Mutations of a nanobody against a Phocaeicola DUF3237 protein

The target is a DUF3237 domain-containing protein from Phocaeicola, possibly a single domain of it. The site lies mostly on β-strands, where hydrophobic side chains sit among polar ones, with adjoining loops.

Target sequence: MKEILTLIIFISNVFQVENDSVLVNMANFSGYAEGEYFKGDILPGAVDTQTVLPGGSTHLSARYMLKGIDQNEDSCHIYINNEVTSDTPKGYTQPTIVTDSRLLSSLITGKLVGKMDTTGGGFKIRIFVSGK

Starting nanobody: QVQLQESGGGLVQAGGSLRLSCAASGSIFSSFTFDWDRQAPGKQRELVATINFNGRTKYADSVKGRFTISRDNAKNTVYLQMNSLKPEDTAVYYCNARVNFLSMPLPLYWGQGTQVTVSS

The two are predicted to dock like this:
Amino acid sequence: MKEILTLIIFISNVFQVENDSVLVNMANFSGYAEGEYFKGDILPGAVDTQTVLPGGSTHLSARYMLKGIDQNEDSCHIYINNEVTSDTPKGYTQPTIVTDSRLLSSLITGKLVGKMDTTGGGFKIRIFVSGK
Amino acid sequence: QVQLQESGGGLVQAGGSLRLSCAASGSIFSSFTFDWDRQAPGKQRELVATINFNGRTKYADSVKGRFTISRDNAKNTVYLQMNSLKPEDTAVYYCNARVNFLSMPLPLYWGQGTQVTVSS
């Protein structure tokens, strides 16, 4: 697998609503991306939406926009929807990326996988392109 | 901007019971996973009990069957019911909150601690 992005994420605010059928958390976050192919910042409006159903079933979706510079020093945006479902292996995520960078688009040749970790009071997400 | 305040500690005879409370302020309580940790003099801090945001619990082997962690989202409070207390339960008890990004928790908020002393 080839690492294409490293994200550093800090939670800022959390909002919640609950009724008898569902609990929803929305966690705002900030942060940045670093690495060989892209450097940039997470734009305002980033949110991790966590839905919990009766019985404990969950769906997790972090949606955010990055603005920065790719390896060719071109300004670009990266949209990420990073999801965790019941089929997601523990410690992994399933990201979807949309970008106007030709360089980054050329690197995305297969399925994306995210790996989660912690660092310095925040979260680290490394995004890889899988060979299959 | 979450603050945690523990209360309910004190002196109790062996075999007795105490109920600790951890009141959360400043943010939405029910999105957090909470731990109770304890630290006895001269010892390392150890995990006692965990309750995640969906209510699932875990306990250290040394307290299973005697301690119960619970949460009341309406009151923004986590509880530790401690029964059948032993002198080795003597410690400062700390509440901490773990915030989640996707499926990964990170402890970001800590209380100041409450002293529990169990006399023989």
């Amino acid at each position: 697998m080839k690492e294409i992005l490293t994200l550093i994420i800090f939670i800022s605010n959390v909002f919640q609503v609950e009724n008898d059928s569902v609990l929803v958390n929305m966690a705002n976050f900030s942060g940045y991306a670093e690495g060989e192919y892209f450097k940039g910042d997470i734009l305002p409006g980033a949110v991790d939406t966590q839905t919990v159903l009766p019985g404990g079933s969950t769906h997790l979706s972090a949606r955010y926009m990055l603005k920065g510079i790719d390896q060719n020093e071109d300004s670009c945006h990266i949209y990420i929807n990073n999801e965790v479902t019941s089929d997601t292996p523990k410690g992994y995520t399933q990201p979807t990326i949309v970008t106007d960078s030709r360089l980054l688009s050329s690197l995305i040749t297969g399925k994306l996988v995210g790996k989660m970790d912690t660092t310095g009071g925040g979260f680290k997400i490394r995004i890889f392109v899988s060979g299959k | 901007q979450v603050q945690l305040q523990e209360s309910g500690g004190g002196l109790v005879q062996a075999g007795g019971s105490l109920r600790l409370s951890c009141a959360a302020s400043g943010s939405i309580f029910s999105s957090f996973t909470f731990d109770w940790d304890r630290q006895a003099p001269g010892k390392q801090r150890e995990l006692v009990a965990t309750i995640n945001f969906n209510g699932r619990t875990k306990y250290a082997d040394s307290v299973k069957g005697r301690f119960t962690i619970s949460r009341d989202n309406a009151k923004n409070t986590v509880y530790l019911q401690m029964n059948s207390l032993k002198p080795e339960d003597t410690a400062v008890y700390y509440c901490n909150a773990r915030v989640n990004f996707l499926s990964m928790p990170l402890p970001l908020y800590w209380g100041q601690g409450t002293q529990v002393t169990v006399s023989s």

The nanobody initially engages the site through CDR3. Residues are numbered sequentially, not by an antibody scheme, and belong to the binder unless assigned to the target. Each mutant is compared with the parent sequence, the best design so far. All structures and outcomes are computed, and none has been tested experimentally.

1. Asn100Thr alters a CDR3 residue whose backbone hydrogen-bonds to target Gln50. The mutation appears to have no effect on predicted binding and is not retained. The bond persists, probably because it needs no particular side chain.

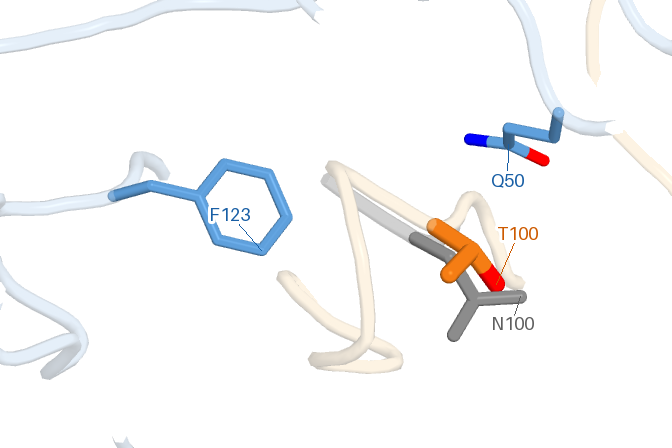
Asn100Thr near target Gln50 and Phe123, with the old side chain gray, the new one orange and target residues blue. In every panel, a dashed line is a polar contact in that particular model; the discussion ignores those that don't recur across predictions.

2. Ile28Asn+Met104Glu changes a CDR1 residue without steady contacts and a CDR3 methionine resting on target Met116, Asp117, Thr118 and Phe123. In the prediction, this mutant greatly underperforms the parent sequence, which stands. No reliable complex emerges; a carboxylate beside hydrophobic residues and an aspartate may be unfavorable in this loop context.

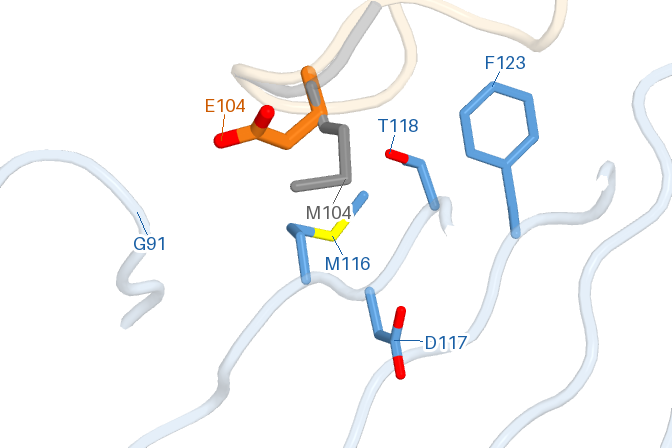
Met104Glu with target Met116, Asp117, Thr118 and Phe123.

3. Ile28Asn+Ser103Gly+Met104Glu+Pro105Ser repeats that pair and also replaces Ser103 and Pro105, which only graze the target. The modelled complex is likely tighter, and all four mutations enter the parent sequence. The Gly103 backbone hydrogen-bonds to target Lys90, while Glu104 lies against target Met116, Thr118 and Phe123. Gly103, Ser105 or both evidently offset the earlier penalty, perhaps by letting the loop flex around the glutamate.

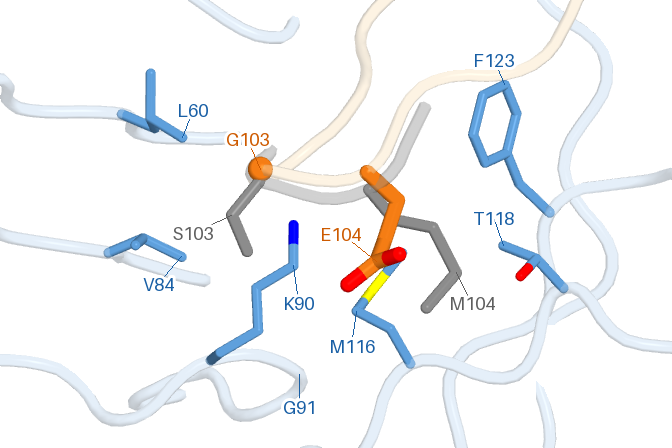
Met104Glu and Ser103Gly with target Lys90, Met116, Thr118 and Phe123.

4. Leu102Tyr replaces a CDR3 leucine nestled against target Asp48, Ala62, Asn82, Val84, Thr93 and Met116. With it, the binder is predicted to bind less tightly, so leucine stays. The pose shifts: tyrosine reaches target Phe123 and Ile125, Phe101 loses target Ala62 and Met116, and the bond to target Gln50 disappears. The ring probably crowds its neighbor.

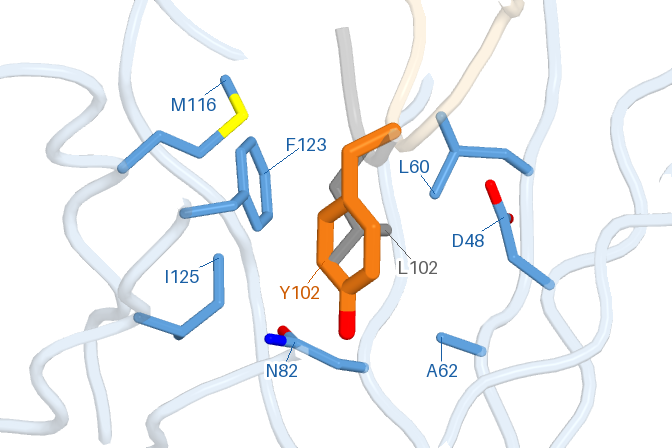
Leu102Tyr with target Asp48, Ala62, Asn82, Met116 and Phe123.

5. Leu102Phe puts a ring without the hydroxyl into the same pocket. If it is made, predicted binding is poorer, and the parent sequence is unchanged. Phe102 reaches target Phe29 and Ile125, while Phe101 loses target Ala62, Met116 and Ile125. Ring bulk, more than polarity, seems to be the shared difficulty.

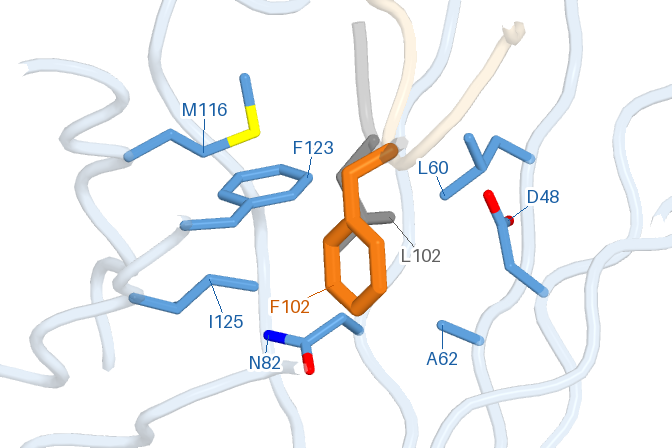
Leu102Phe with target Asp48, Ala62, Asn82, Met116 and Ile125.

6. Ser30Arg replaces a CDR1 serine that hydrogen-bonds to target Gln16 through both backbone and side chain. Incorporating it is expected to leave affinity about the same, and it is not kept. Arginine only brushes that glutamine, suggesting that these bonds contribute little.

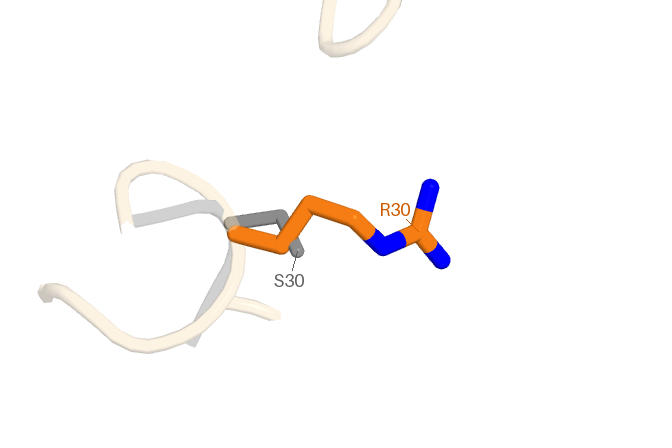
Ser30Arg, with the old binder superimposed on the new pose.

7. Leu106Ile alters a CDR3 residue lying on target Thr118, Gly122 and Phe123. It appears to impair predicted binding and is set aside. Isoleucine keeps target Phe123 but trades the loop contacts for target Ile11; Phe101 loses some packing, and the bond to target Gln50 goes. Branching nearer the backbone may fit this surface less well.

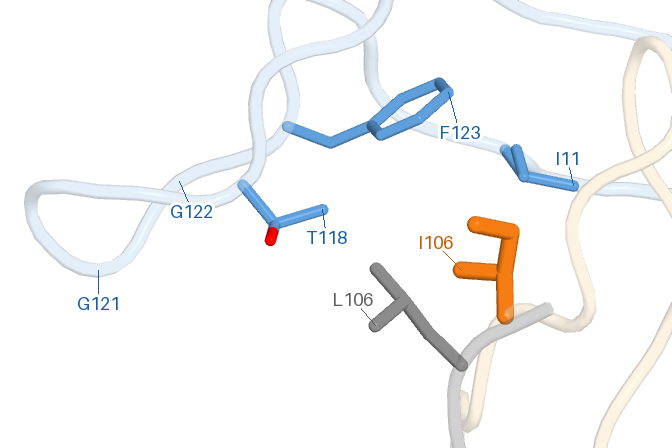
Leu106Ile with target Ile11, Thr118, Gly122 and Phe123.

8. Leu102His+Gly103Phe changes the pocket leucine and the glycine bonded to target Lys90. The mutant underperforms the parent sequence in the prediction and is dropped. His102 adds a hydrogen bond to target Asp48, and Phe103 covers target Val84, Gly91, Tyr92, Thr93 and Met116, but the bonds to target Lys90 and Gln50 vanish. Either mutation could be responsible, although the result fits a dislike of rings at 102.

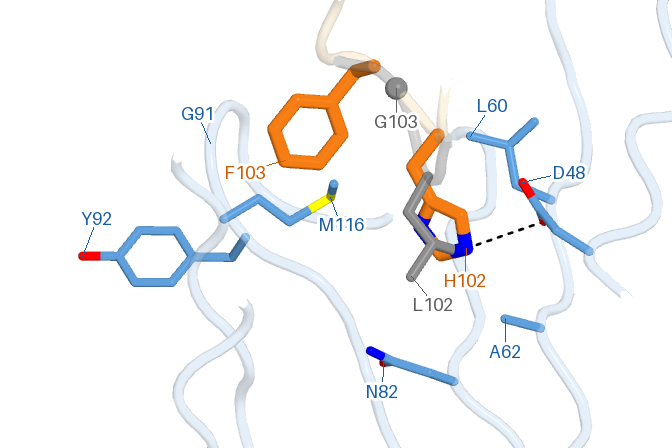
Leu102His+Gly103Phe with target Asp48, Asn82, Gly91, Tyr92 and Met116.

9. Phe29Trp+Ser31Asn+Gly103Gln+Leu106Gly alters two CDR1 residues with little or no contact, the glycine bonded to target Lys90, and the leucine on target Thr118, Gly122 and Phe123. The modelled complex is likely looser, and none is retained. Asn31 meets target Val14 and Gln103 bonds to the backbone of target Tyr92, but Gly106 scarcely reaches target Phe123. Lost leucine packing is a plausible cause, though not isolated.

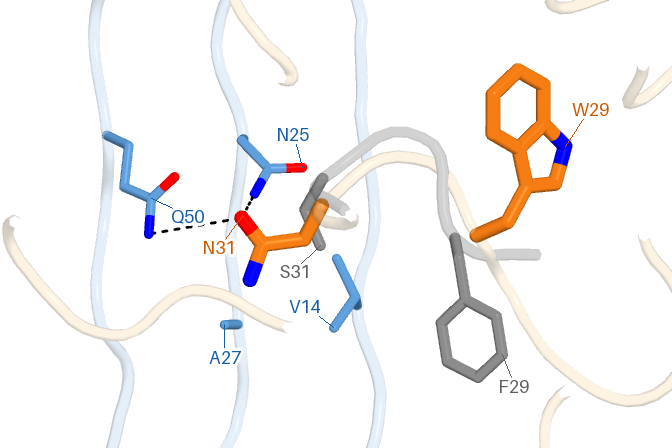
Ser31Asn and Phe29Trp near target Val14, Asn25 and Ala27, with the old binder superimposed on the new pose.

10. Glu104Met restores the original residue where glutamate contacts target Met116, Thr118 and Phe123. With it, the binder is predicted to bind about as tightly, and glutamate stays. Methionine covers the same surface plus target Asp117. In this loop either long side chain seems adequate, so the charge is unlikely to explain the gain in mutant 3.

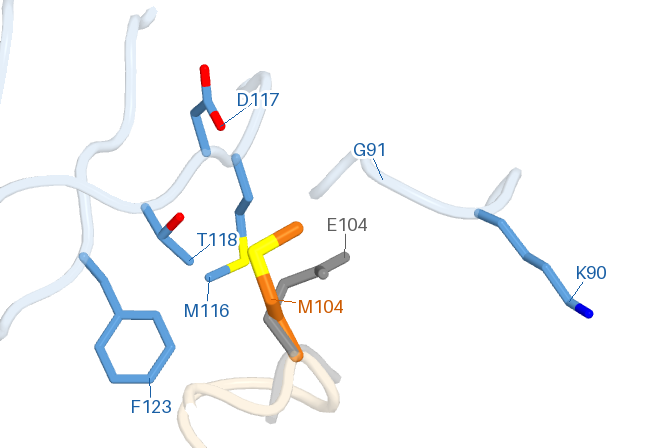
Glu104Met with target Met116, Asp117, Thr118 and Phe123.

11. Ser31Asn+Val99Trp changes a serine skimming target Val14, Gln16 and Asn25, and a CDR3 valine on target Ile11 and Phe123. If both are made, predicted binding is comparable, and the parent sequence stands. Asn31 meets target Gln16, and Trp99 spreads over target Ile11, Val14, Asn25 and Ala27. Leu102, however, loses its packing and backbone bond with target Asp48, so gains and losses may cancel.

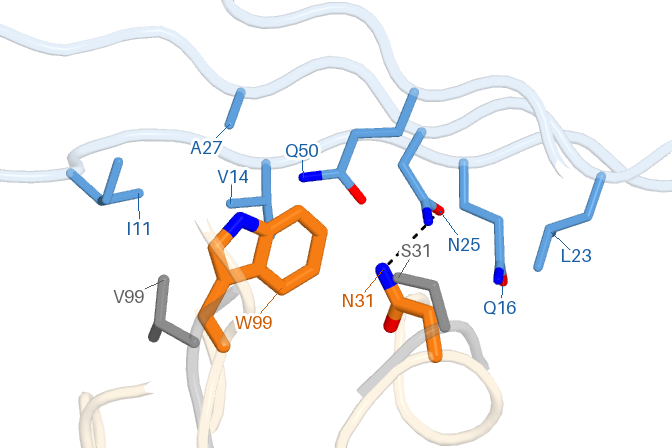
Val99Trp and Ser31Asn with target Ile11, Val14, Gln16, Asn25 and Ala27.

12. Ser27Lys+Phe101Arg replaces a CDR1 serine without steady contacts and the CDR3 ring seated among target Ile9, Ile11, Phe29, Asp48, Ala62, Met116, Phe123 and Ile125. Incorporating the pair is predicted to reduce affinity sharply, and it is discarded. No dependable pose is found. Burying a charge in this largely hydrophobic pocket is the likelier cause, although the mutations are not separated.

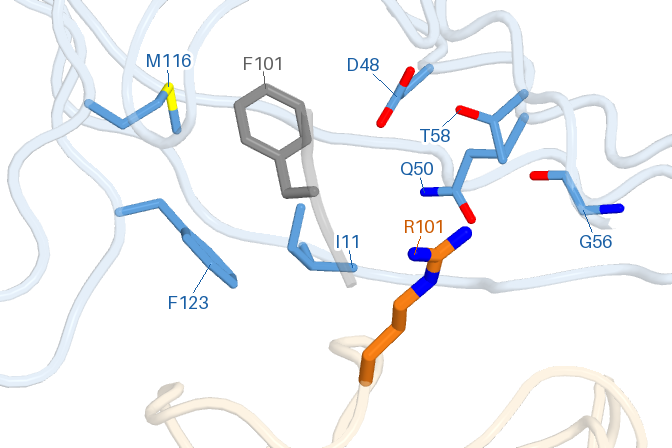
Phe101Arg near target Ile11, Asp48 and Phe123, with the mutant superimposed on the earlier design's pose.

13. Ser30Asp+Asn100Thr changes the residues hydrogen-bonded to target Gln16 and Gln50, respectively. The pair appears to improve predicted binding and joins the parent sequence. Thr100 keeps its backbone bond, Asp30 makes no steady contact, and Asn54 in CDR2 gains a hydrogen bond to target Glu18. Asn100Thr alone was neutral, which hints at an indirect effect of Asp30, but that comparison used an earlier background.

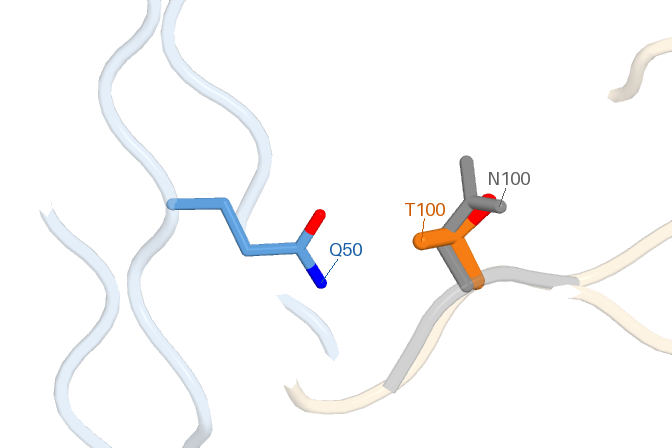
Asn100Thr with target Gln50.

14. Phe53Leu alters a CDR2 ring resting on target Gln16, Glu18 and Leu23. The mutant is predicted to outperform the parent sequence and replaces it. Leucine sits against target Val14 and Gln16, Asn54 gains packing and a backbone bond with that glutamine as Ser31 loses its own bond there, and Ser31 meets target Asn13. The smaller side chain may let CDR2 settle closer to the strand.

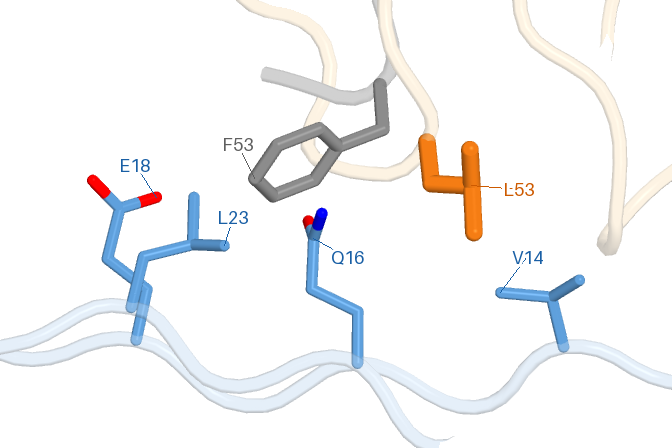
Phe53Leu with target Val14, Gln16, Glu18 and Leu23.

15. Phe101Ile+Leu106Gln replaces the ring in the hydrophobic pocket and the leucine on target Thr118, Gly122 and Phe123. The complex is predicted to be far looser, and neither mutation is kept. No trustworthy pose results. Isoleucine may underfill the pocket while glutamine makes a nonpolar contact polar; their shares cannot be distinguished.

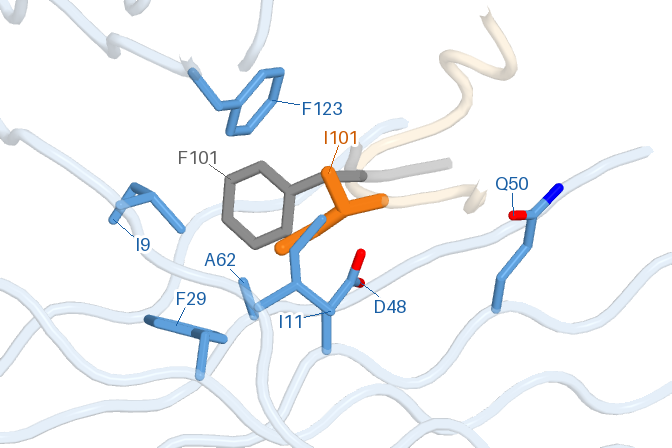
Phe101Ile with target Ile9, Ile11, Phe29, Ala62 and Phe123.

16. Asn52Gly+Thr57Ala shrinks two CDR2 residues that lack steady target contacts. With both, the binder is predicted to bind more tightly, and they are carried forward. Neither new residue holds a steady contact, so the contacts do not explain the gain.

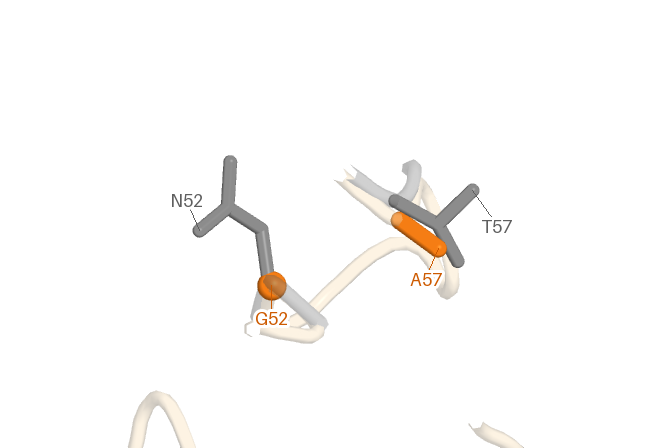
Asn52Gly+Thr57Ala, with no target residue close enough to be drawn.

The best design is mutant 16, Ile28Asn+Ser30Asp+Asn52Gly+Phe53Leu+Thr57Ala+Asn100Thr+Ser103Gly+Met104Glu+Pro105Ser, which is predicted to bind far better than the starting nanobody, with a confidently modelled interface.

Final sequence: QVQLQESGGGLVQAGGSLRLSCAASGSNFDSFTFDWDRQAPGKQRELVATIGLNGRAKYADSVKGRFTISRDNAKNTVYLQMNSLKPEDTAVYYCNARVTFLGESLPLYWGQGTQVTVSS

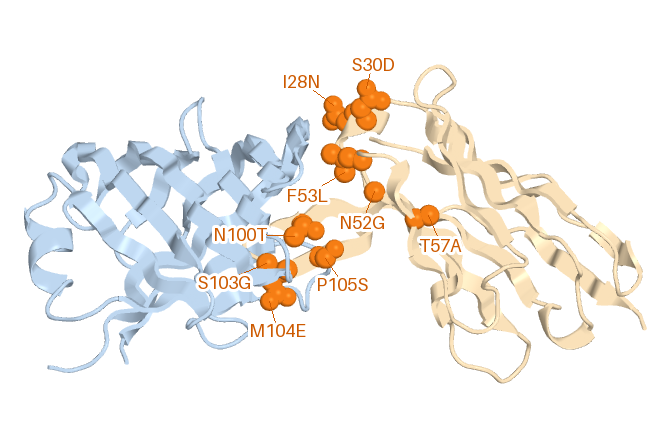
The final complex, with the target pale blue, the binder pale orange and side chains that differ from the start as orange spheres.

The predictions favor a hydrophobic CDR3 core: phenylalanine at 101 in the pocket around target Ile11, Phe29, Phe123 and Ile125, leucine beside it at 102, and leucine at 106 against target Thr118, Gly122 and Phe123. Val99 covers target Ile11, and backbone bonds from 100 and 102 engage target Gln50 and Asp48. Position 104 accepts glutamate or methionine when flanked by Gly103 and Ser105.

At the periphery, they favor leucine over phenylalanine at 53, against target Val14 and Gln16, and the small pair Gly52 and Ala57. In the final model, Asn54 and Arg56 supply a hydrogen bond and a salt bridge to target Glu18, while Asn28 and Ser31 bond to the target backbone, though their individual contributions are unknown.

They disfavor rings at 102, isoleucine at 106, and the Asn28 and Glu104 pair within the original loop. Every mutant lacking Phe101 or Leu106 is predicted to bind less well, although only Leu106Ile isolates the effect. Added contacts seem to offer little when they disturb this core.